# Nanobody mutations against a Pseudomonas DUF1652 protein

The target was a DUF1652 domain-containing protein from an unclassified Pseudomonas.

Target sequence: MFLSALELRNIIESSFLPKRCQCTLSPDLSMTVKVYSDRETDHLDLFVTGIDAQRLNGCREIKELLVGLRSDLEHHVIEHPYSSKSKAH

Starting nanobody, numbered sequentially: QVQLQESGGGLVQAGGSLRLSCTVSGRTSSLGRLGWFRQAAGKGREFVAAMIEFIDFTYHTDSVKGRFTISKDSAKNTMYLQMNSLKPEDTAVYYCAHWSLNPPGLYDDPFGNWGQGTQVTVSS

Structure prediction before any mutation:
Amino acid sequence: MFLSALELRNIIESSFLPKRCQCTLSPDLSMTVKVYSDRETDHLDLFVTGIDAQRLNGCREIKELLVGLRSDLEHHVIEHPYSSKSKAH
Amino acid sequence: QVQLQESGGGLVQAGGSLRLSCTVSGRTSSLGRLGWFRQAAGKGREFVAAMIEFIDFTYHTDSVKGRFTISKDSAKNTMYLQMNSLKPEDTAVYYCAHWSLNPPGLYDDPFGNWGQGTQVTVSS
Repeated sequence: MFLSALELRNIIESSFLPKRCQCTLSPDLSMTVKVYSDRETDHLDLFVTGIDAQRLNGCREIKELLVGLRSDLEHHVIEHPYSSKSKAH
Repeated sequence: QVQLQESGGGLVQAGGSLRLSCTVSGRTSSLGRLGWFRQAAGKGREFVAAMIEFIDFTYHTDSVKGRFTISKDSAKNTMYLQMNSLKPEDTAVYYCAHWSLNPPGLYDDPFGNWGQGTQVTVSS
């Protein structure tokens, strides 16, 4: 892998500041990103599942992930499974 | 160990421009993050913009999107914030910050390295 799991999580979590972000990696290398509301605790502004961490093998792939997640946040697409080709509705 | 110093603040009329500089000295990781925060009188610090150098990725709070541009001169270890179309609501003390990719306690650490701040005042 290009980055360790810890390094990847740190990058993703810090890219949503000032919002709190929790990035978790499951045993099947599926990654989940939660971005919490900065106005209300326990409320999610973004909840994306099924990110394939094995495909995050270069700077371009990580940048594309971050761009997509931030676009979802901006457009209030709160909860969805991840798709690298296009955003599902 | 990391020391940050802001400069370039001042008084400007609404619609004007300023460029802030942040010089980073000490032990600087090439994998770190650099960013700008601001604090208006009587308010808490708020995020303005940041960069993740090694993936060439920048991001901004919504209120400055399209008006502010963050950049870096790697040879000088200096980050810039180009502020265009300034509004009175941009008036604040601007701080630069540095944090590494591997901080202990990510949620507790990103603001551990701050500059002293530079005042930006936008008059109407």

All structures and binding outcomes here are computational predictions, and none was measured.

## Y to K at position 59, L to N at 106

The starting nanobody, the first template, had no reliable pose, so CDR2 residue Y59 and CDR3 residue L106 had no known partners. Replacing both weakened predicted binding. The mutant also lacked a reliable pose, leaving the cause unclear.

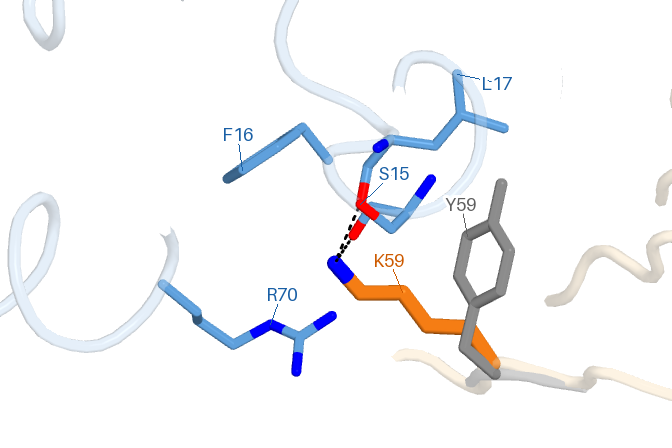
Y to K at 59 near target S15, L17 and R70, the old binder overlaid on the new pose, with the old side chain gray, the new orange and target residues blue. Throughout, dashed lines are the polar contacts of just the one model drawn; some don't hold up in repeat predictions, and the text doesn't count them.

## I to K at position 52, Y to R at 107

Positive charges replaced I52 in CDR2 and Y107 in CDR3, whose contacts were likewise unknown. This mutant came out behind in the prediction, again without a pose to explain why.

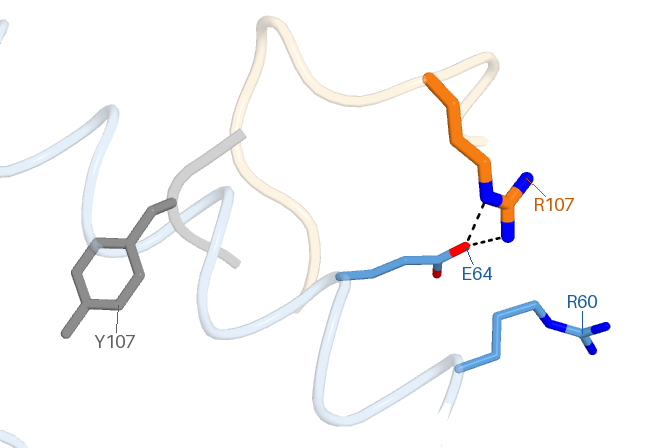
Y to R at 107 near target R60 and E64, the old binder overlaid on the new pose.

## W to Y at position 99, P to N at 103, Y to P at 107

Three CDR3 residues with no established partners changed together. Predicted binding was stronger, and the mutant became the template. A credible pose emerged, yet none of the new residues touched the target steadily. Moving a proline may have reshaped the loop.

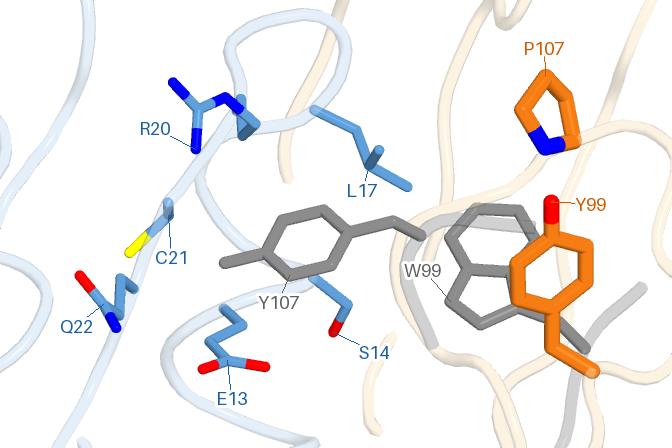
W to Y at 99 and Y to P at 107, with target E13, S14, L17 and R20.

## F to I at position 54, I to T at 55, D to G at 56

In CDR2, F54 had rested against target F2, L3, I11 and C59, and I55 against C59 and I62. The backbone of D56 had hydrogen-bonded to target K63. The triple mutant was less likely to bind, by the model, and its pose became uncertain. Smaller side chains and a looser backbone probably suited this hydrophobic patch poorly.

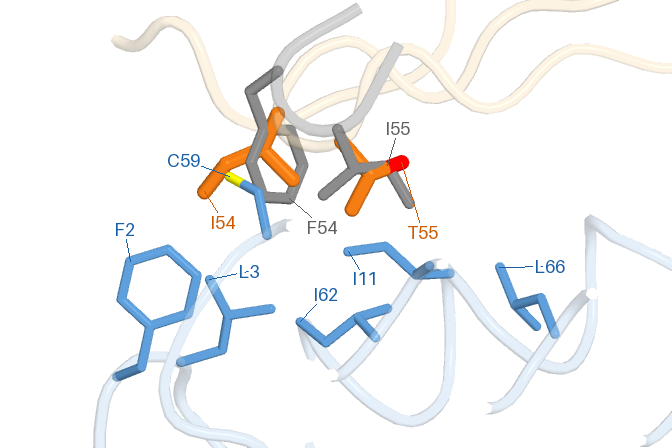
F to I at 54 and I to T at 55, with target F2, L3, I11, C59 and I62.

## L to I at position 31, I to V at 52

L31 in CDR1 had grazed target L3 and E7, while I52 lay against target I11. Predicted binding was essentially unchanged, and the template stayed. I31 met target E7 and I11, and V52 shifted to S15, so these conservative mutations seemed to trade comparable contacts.

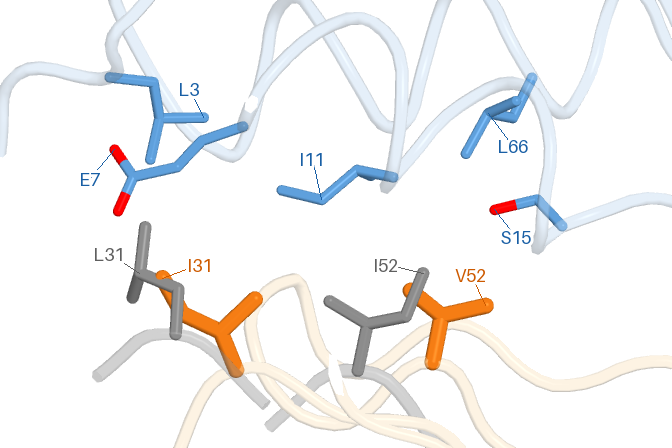
L to I at 31 and I to V at 52, with target L3, E7, I11 and S15.

## D to A at position 56, Y to Q at 59

D56 had supplied its backbone bond to target K63, and Y59 had leaned on target S14 and S15, hydrogen-bonding to S14. The pair was predicted to destabilize the complex, and no clear pose remained. Glutamine can form hydrogen bonds but lacks the ring's broad surface, a possible cause that could not be separated from the loss of aspartate.

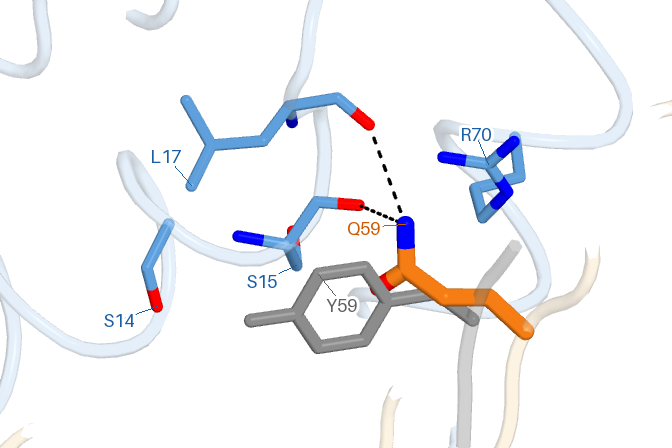
Y to Q at 59, with target S14, S15, L17 and R70.

## I to W at position 52

I52 had contacted only target I11. Tryptophan came out ahead in the prediction and entered the template. It kept that contact and added a hydrogen bond to target S15, while binder D56 gained a salt bridge to K63 and binder Y99 a hydrogen bond to N10. A large ring with a hydrogen-bond donor plausibly suited this partly polar site.

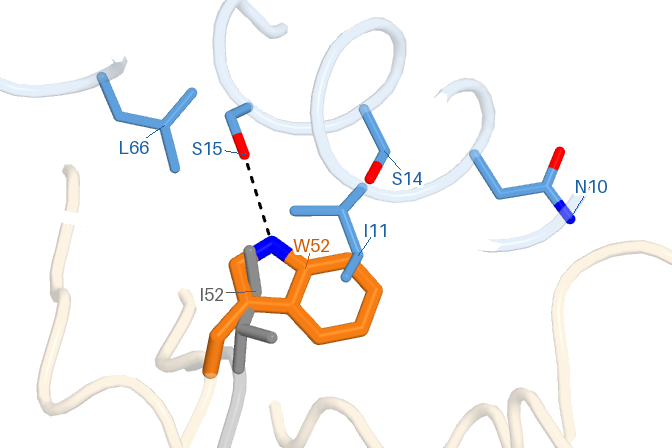
I to W at 52, with target N10, I11, S14 and S15.

## L to G at position 31

L31 had no lasting contact with the target in this template. With glycine there, predicted binding was far weaker and the pose uncertain. Contacts did not explain this, although glycine may have made CDR1 too flexible.

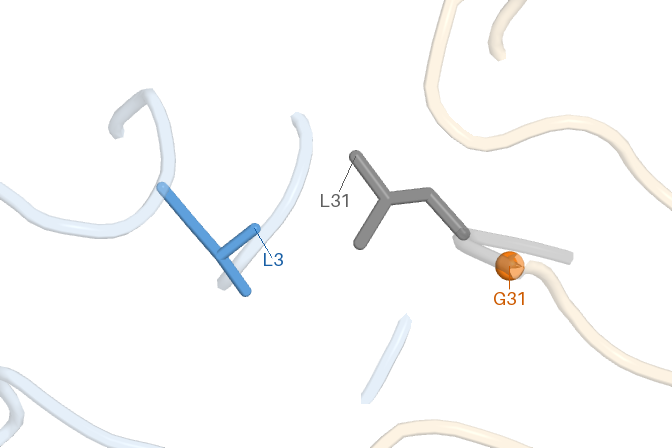
L to G at 31, with target L3.

## F to Y at position 54, D to A at 56, L to N at 101

F54 had touched target I11, D56 had held K63, and L101 in CDR3 had covered E7 and I11. The mutant fell far behind in the prediction, with no dependable pose. Adding polar groups beside target I11 while removing a salt bridge could account for this, though no mutation was isolated.

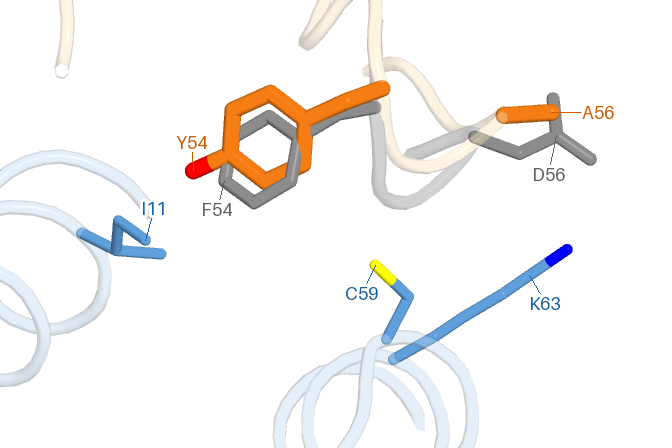
F to Y at 54 and D to A at 56, overlaid on the earlier pose, with target I11, C59 and K63.

## F to A at positions 54 and 57, L to N at 101

F54 and L101 had shared target I11, and F57 in CDR2 had spanned target L66, V67 and R70. The model made this mutant much less likely to bind and could not place it reliably. Stripping three hydrophobic side chains probably removed too much buried surface.

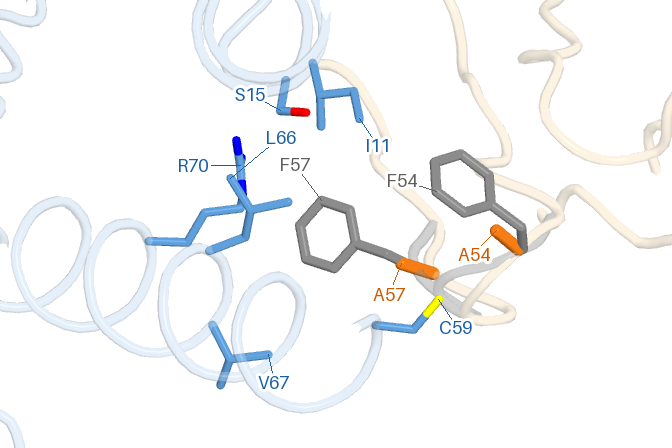
F to A at 54 and 57, overlaid on the earlier pose, with target I11, C59, L66, V67 and R70.

## W to V at position 52

W52 had bridged target I11 and S15. Valine weakened predicted binding. It touched only S15, without the hydrogen bond, and the salt bridge from binder D56 to target K63 disappeared. Binder R33 gained contacts, apparently too little to compensate.

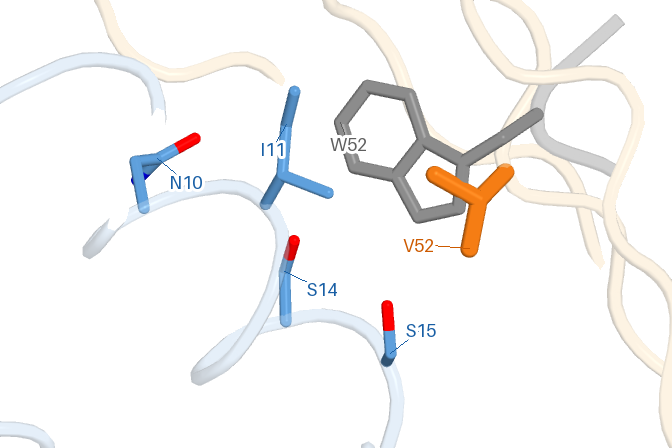
W to V at 52, with target N10, I11, S14 and S15.

## L to K at position 31, I to L at 55

L31 had lacked a steady partner, whereas I55 sat against target C59 and I62. Together the mutations were predicted to stabilize the complex, and both were carried forward. K31 merely brushed target F2 and L3, and L55 kept the same partners, so the contacts offered no clear explanation.

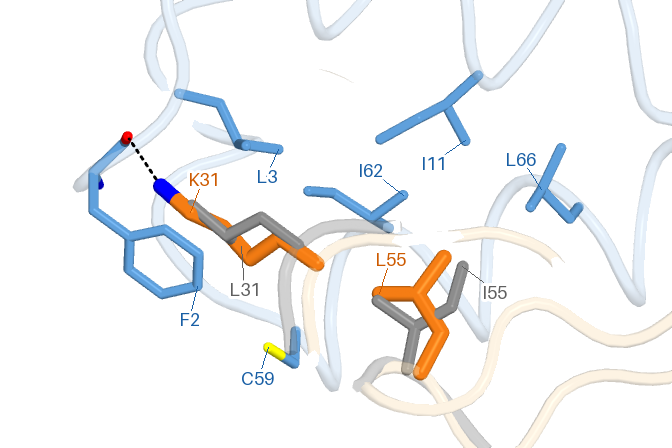
I to L at 55 and L to K at 31, with target F2, L3, C59 and I62.

## F to L at position 57, L to F at 101

F57 had stretched across target K63, L66, V67 and R70, and L101 across E7 and I11. Predicted binding was much weaker after the swap. L57 no longer reached V67 or R70, F101 shifted to N10 and I11, and binder D56 lost its salt bridge. Shape evidently mattered beyond hydrophobicity, at one site or both.

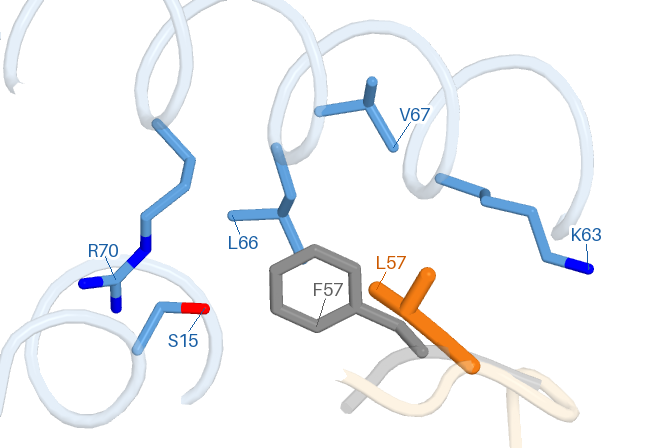
F to L at 57, with target K63, L66, V67 and R70.

## L to H at position 55

L55 had nestled against target C59 and I62. Histidine came out far behind in the prediction and left no convincing pose. Its polar ring was probably ill suited to this nonpolar spot.

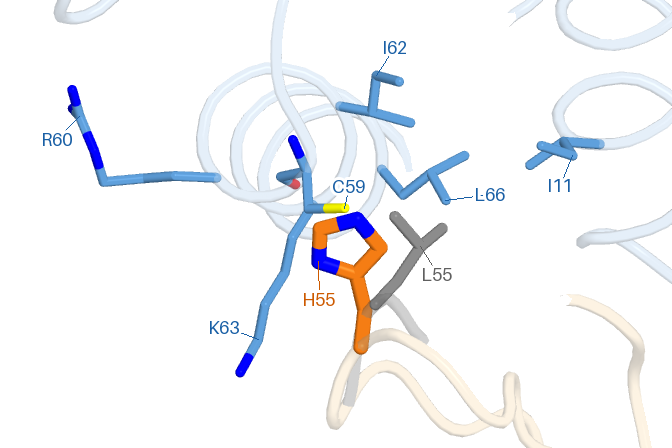
L to H at 55, overlaid on the earlier pose, with target C59, I62 and K63.

## W to I at position 52, F to L at 57

W52 had engaged target I11 and S15, and F57 the stretch from K63 to R70. These mutations were predicted to destabilize the complex severely. I52 kept I11 but lost the S15 bond, L57 again fell short of V67 and R70, and binder D56 lost its salt bridge. The repeated shortfall suggested that position 57 needed phenylalanine's reach.

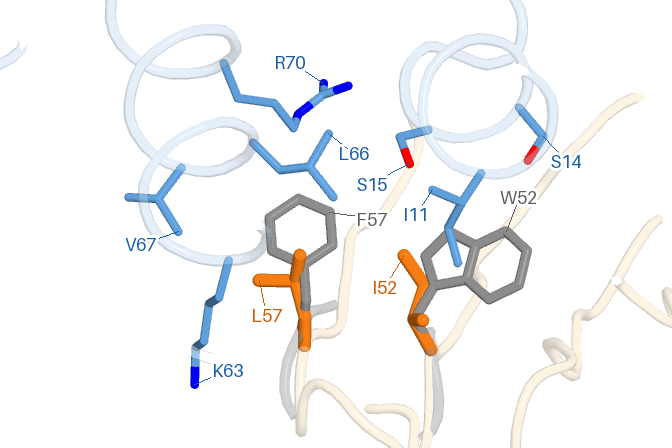
F to L at 57 and W to I at 52, with target I11, S15, L66, V67 and R70.

## R to S at position 33, F to D at 57, N to Y at 102

R33 in CDR1 had hydrogen-bonded to target S14, F57 had covered its four partners, and N102 in CDR3 had skimmed target E7. The mutant was less likely to bind, by the model. It docked differently, with S33 still on S14, Y102 on target L6 and N10, and D57 without a steady partner. A carboxylate was presumably a poor substitute on a largely hydrophobic surface.

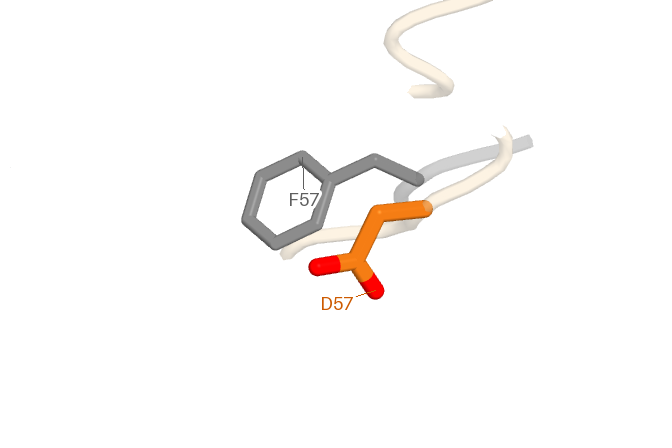
F to D at 57, the old binder overlaid on the new pose, with no target residue near enough to draw.

## W to I at position 52, Y to N at 99

W52 had contacted target I11 and S15, while Y99 only grazed target N10. Predicted binding was stronger, and this mutant became the template. N99 and binder R33 both hydrogen-bonded to N10, and binder F47 reached target P18. These gains may have outweighed the lost S15 bond and D56 salt bridge, but asparagine was never tried alone.

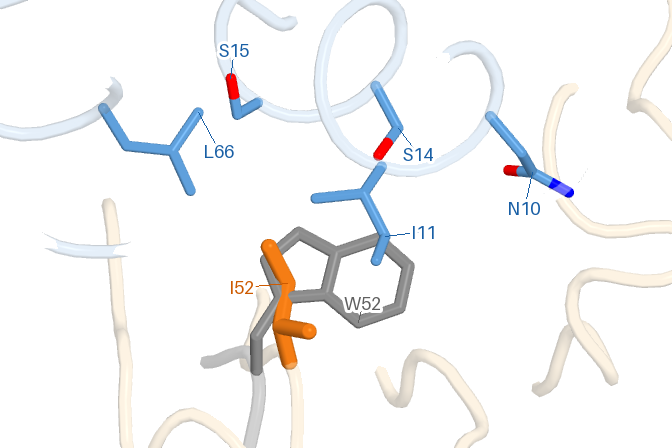
W to I at 52, with target N10, I11, S14 and S15.

## L to F at position 101

L101 had lain against target E7 and I11, its backbone bonded to N10. Phenylalanine alone left the mutant far behind in the prediction. The ring kept those contacts, and binder K31 gained a salt bridge to E7. However, binder I52, F57 and Y59 lost their hold on target I11, K63 and R70, respectively, suggesting that the extra bulk displaced CDR2.

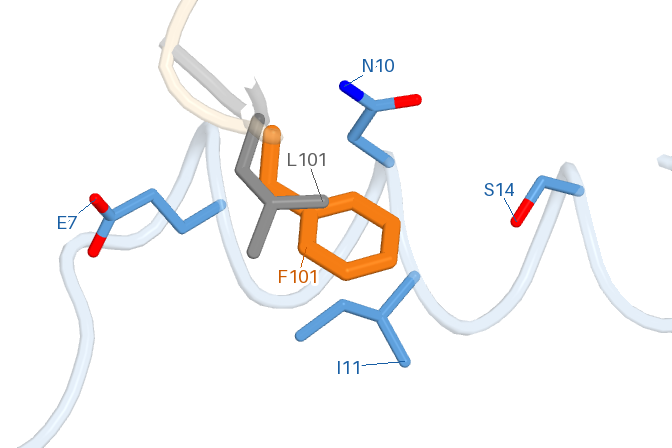
L to F at 101, with target E7, N10, I11 and S14.

## What the predictions favor

The best design retained K31, L55, N99, N103 and P107, with position 52 back to isoleucine. Its predicted binding was far stronger than the start's, with moderate confidence in the interface.

Final sequence: QVQLQESGGGLVQAGGSLRLSCTVSGRTSSKGRLGWFRQAAGKGREFVAAMIEFLDFTYHTDSVKGRFTISKDSAKNTMYLQMNSLKPEDTAVYYCAHNSLNNPGLPDDPFGNWGQGTQVTVSS

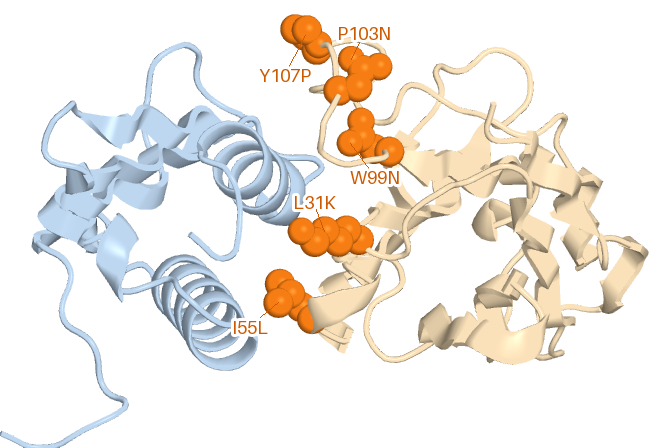
The final complex, with the target pale blue, the binder pale orange and side chains differing from the start as orange spheres.

CDR2 carried much of the modelled interface. The predictions favored hydrophobic side chains against the target's helices: F54 on F2, L3, I11 and C59, an aliphatic residue at 55 on C59 and I62, and F57 reaching V67 and R70. Position 52 accepted tryptophan or isoleucine on target I11, depending on the other mutations, and 101 preferred leucine.

Around this core, the favored design placed polar R33 and N99 on target N10, Y59 on S14 and S15, and the D56 backbone on K63. Framework residues F47 and K65 met target L17 and P18, and E74, respectively.

The clearest things to avoid, each predicted to be costly alone, were glycine at 31, histidine at 55 and phenylalanine at 101. Valine at 52 also trailed tryptophan. Every mutant that replaced F54, D56, F57 or Y59 came out behind in the prediction, though always alongside other mutations.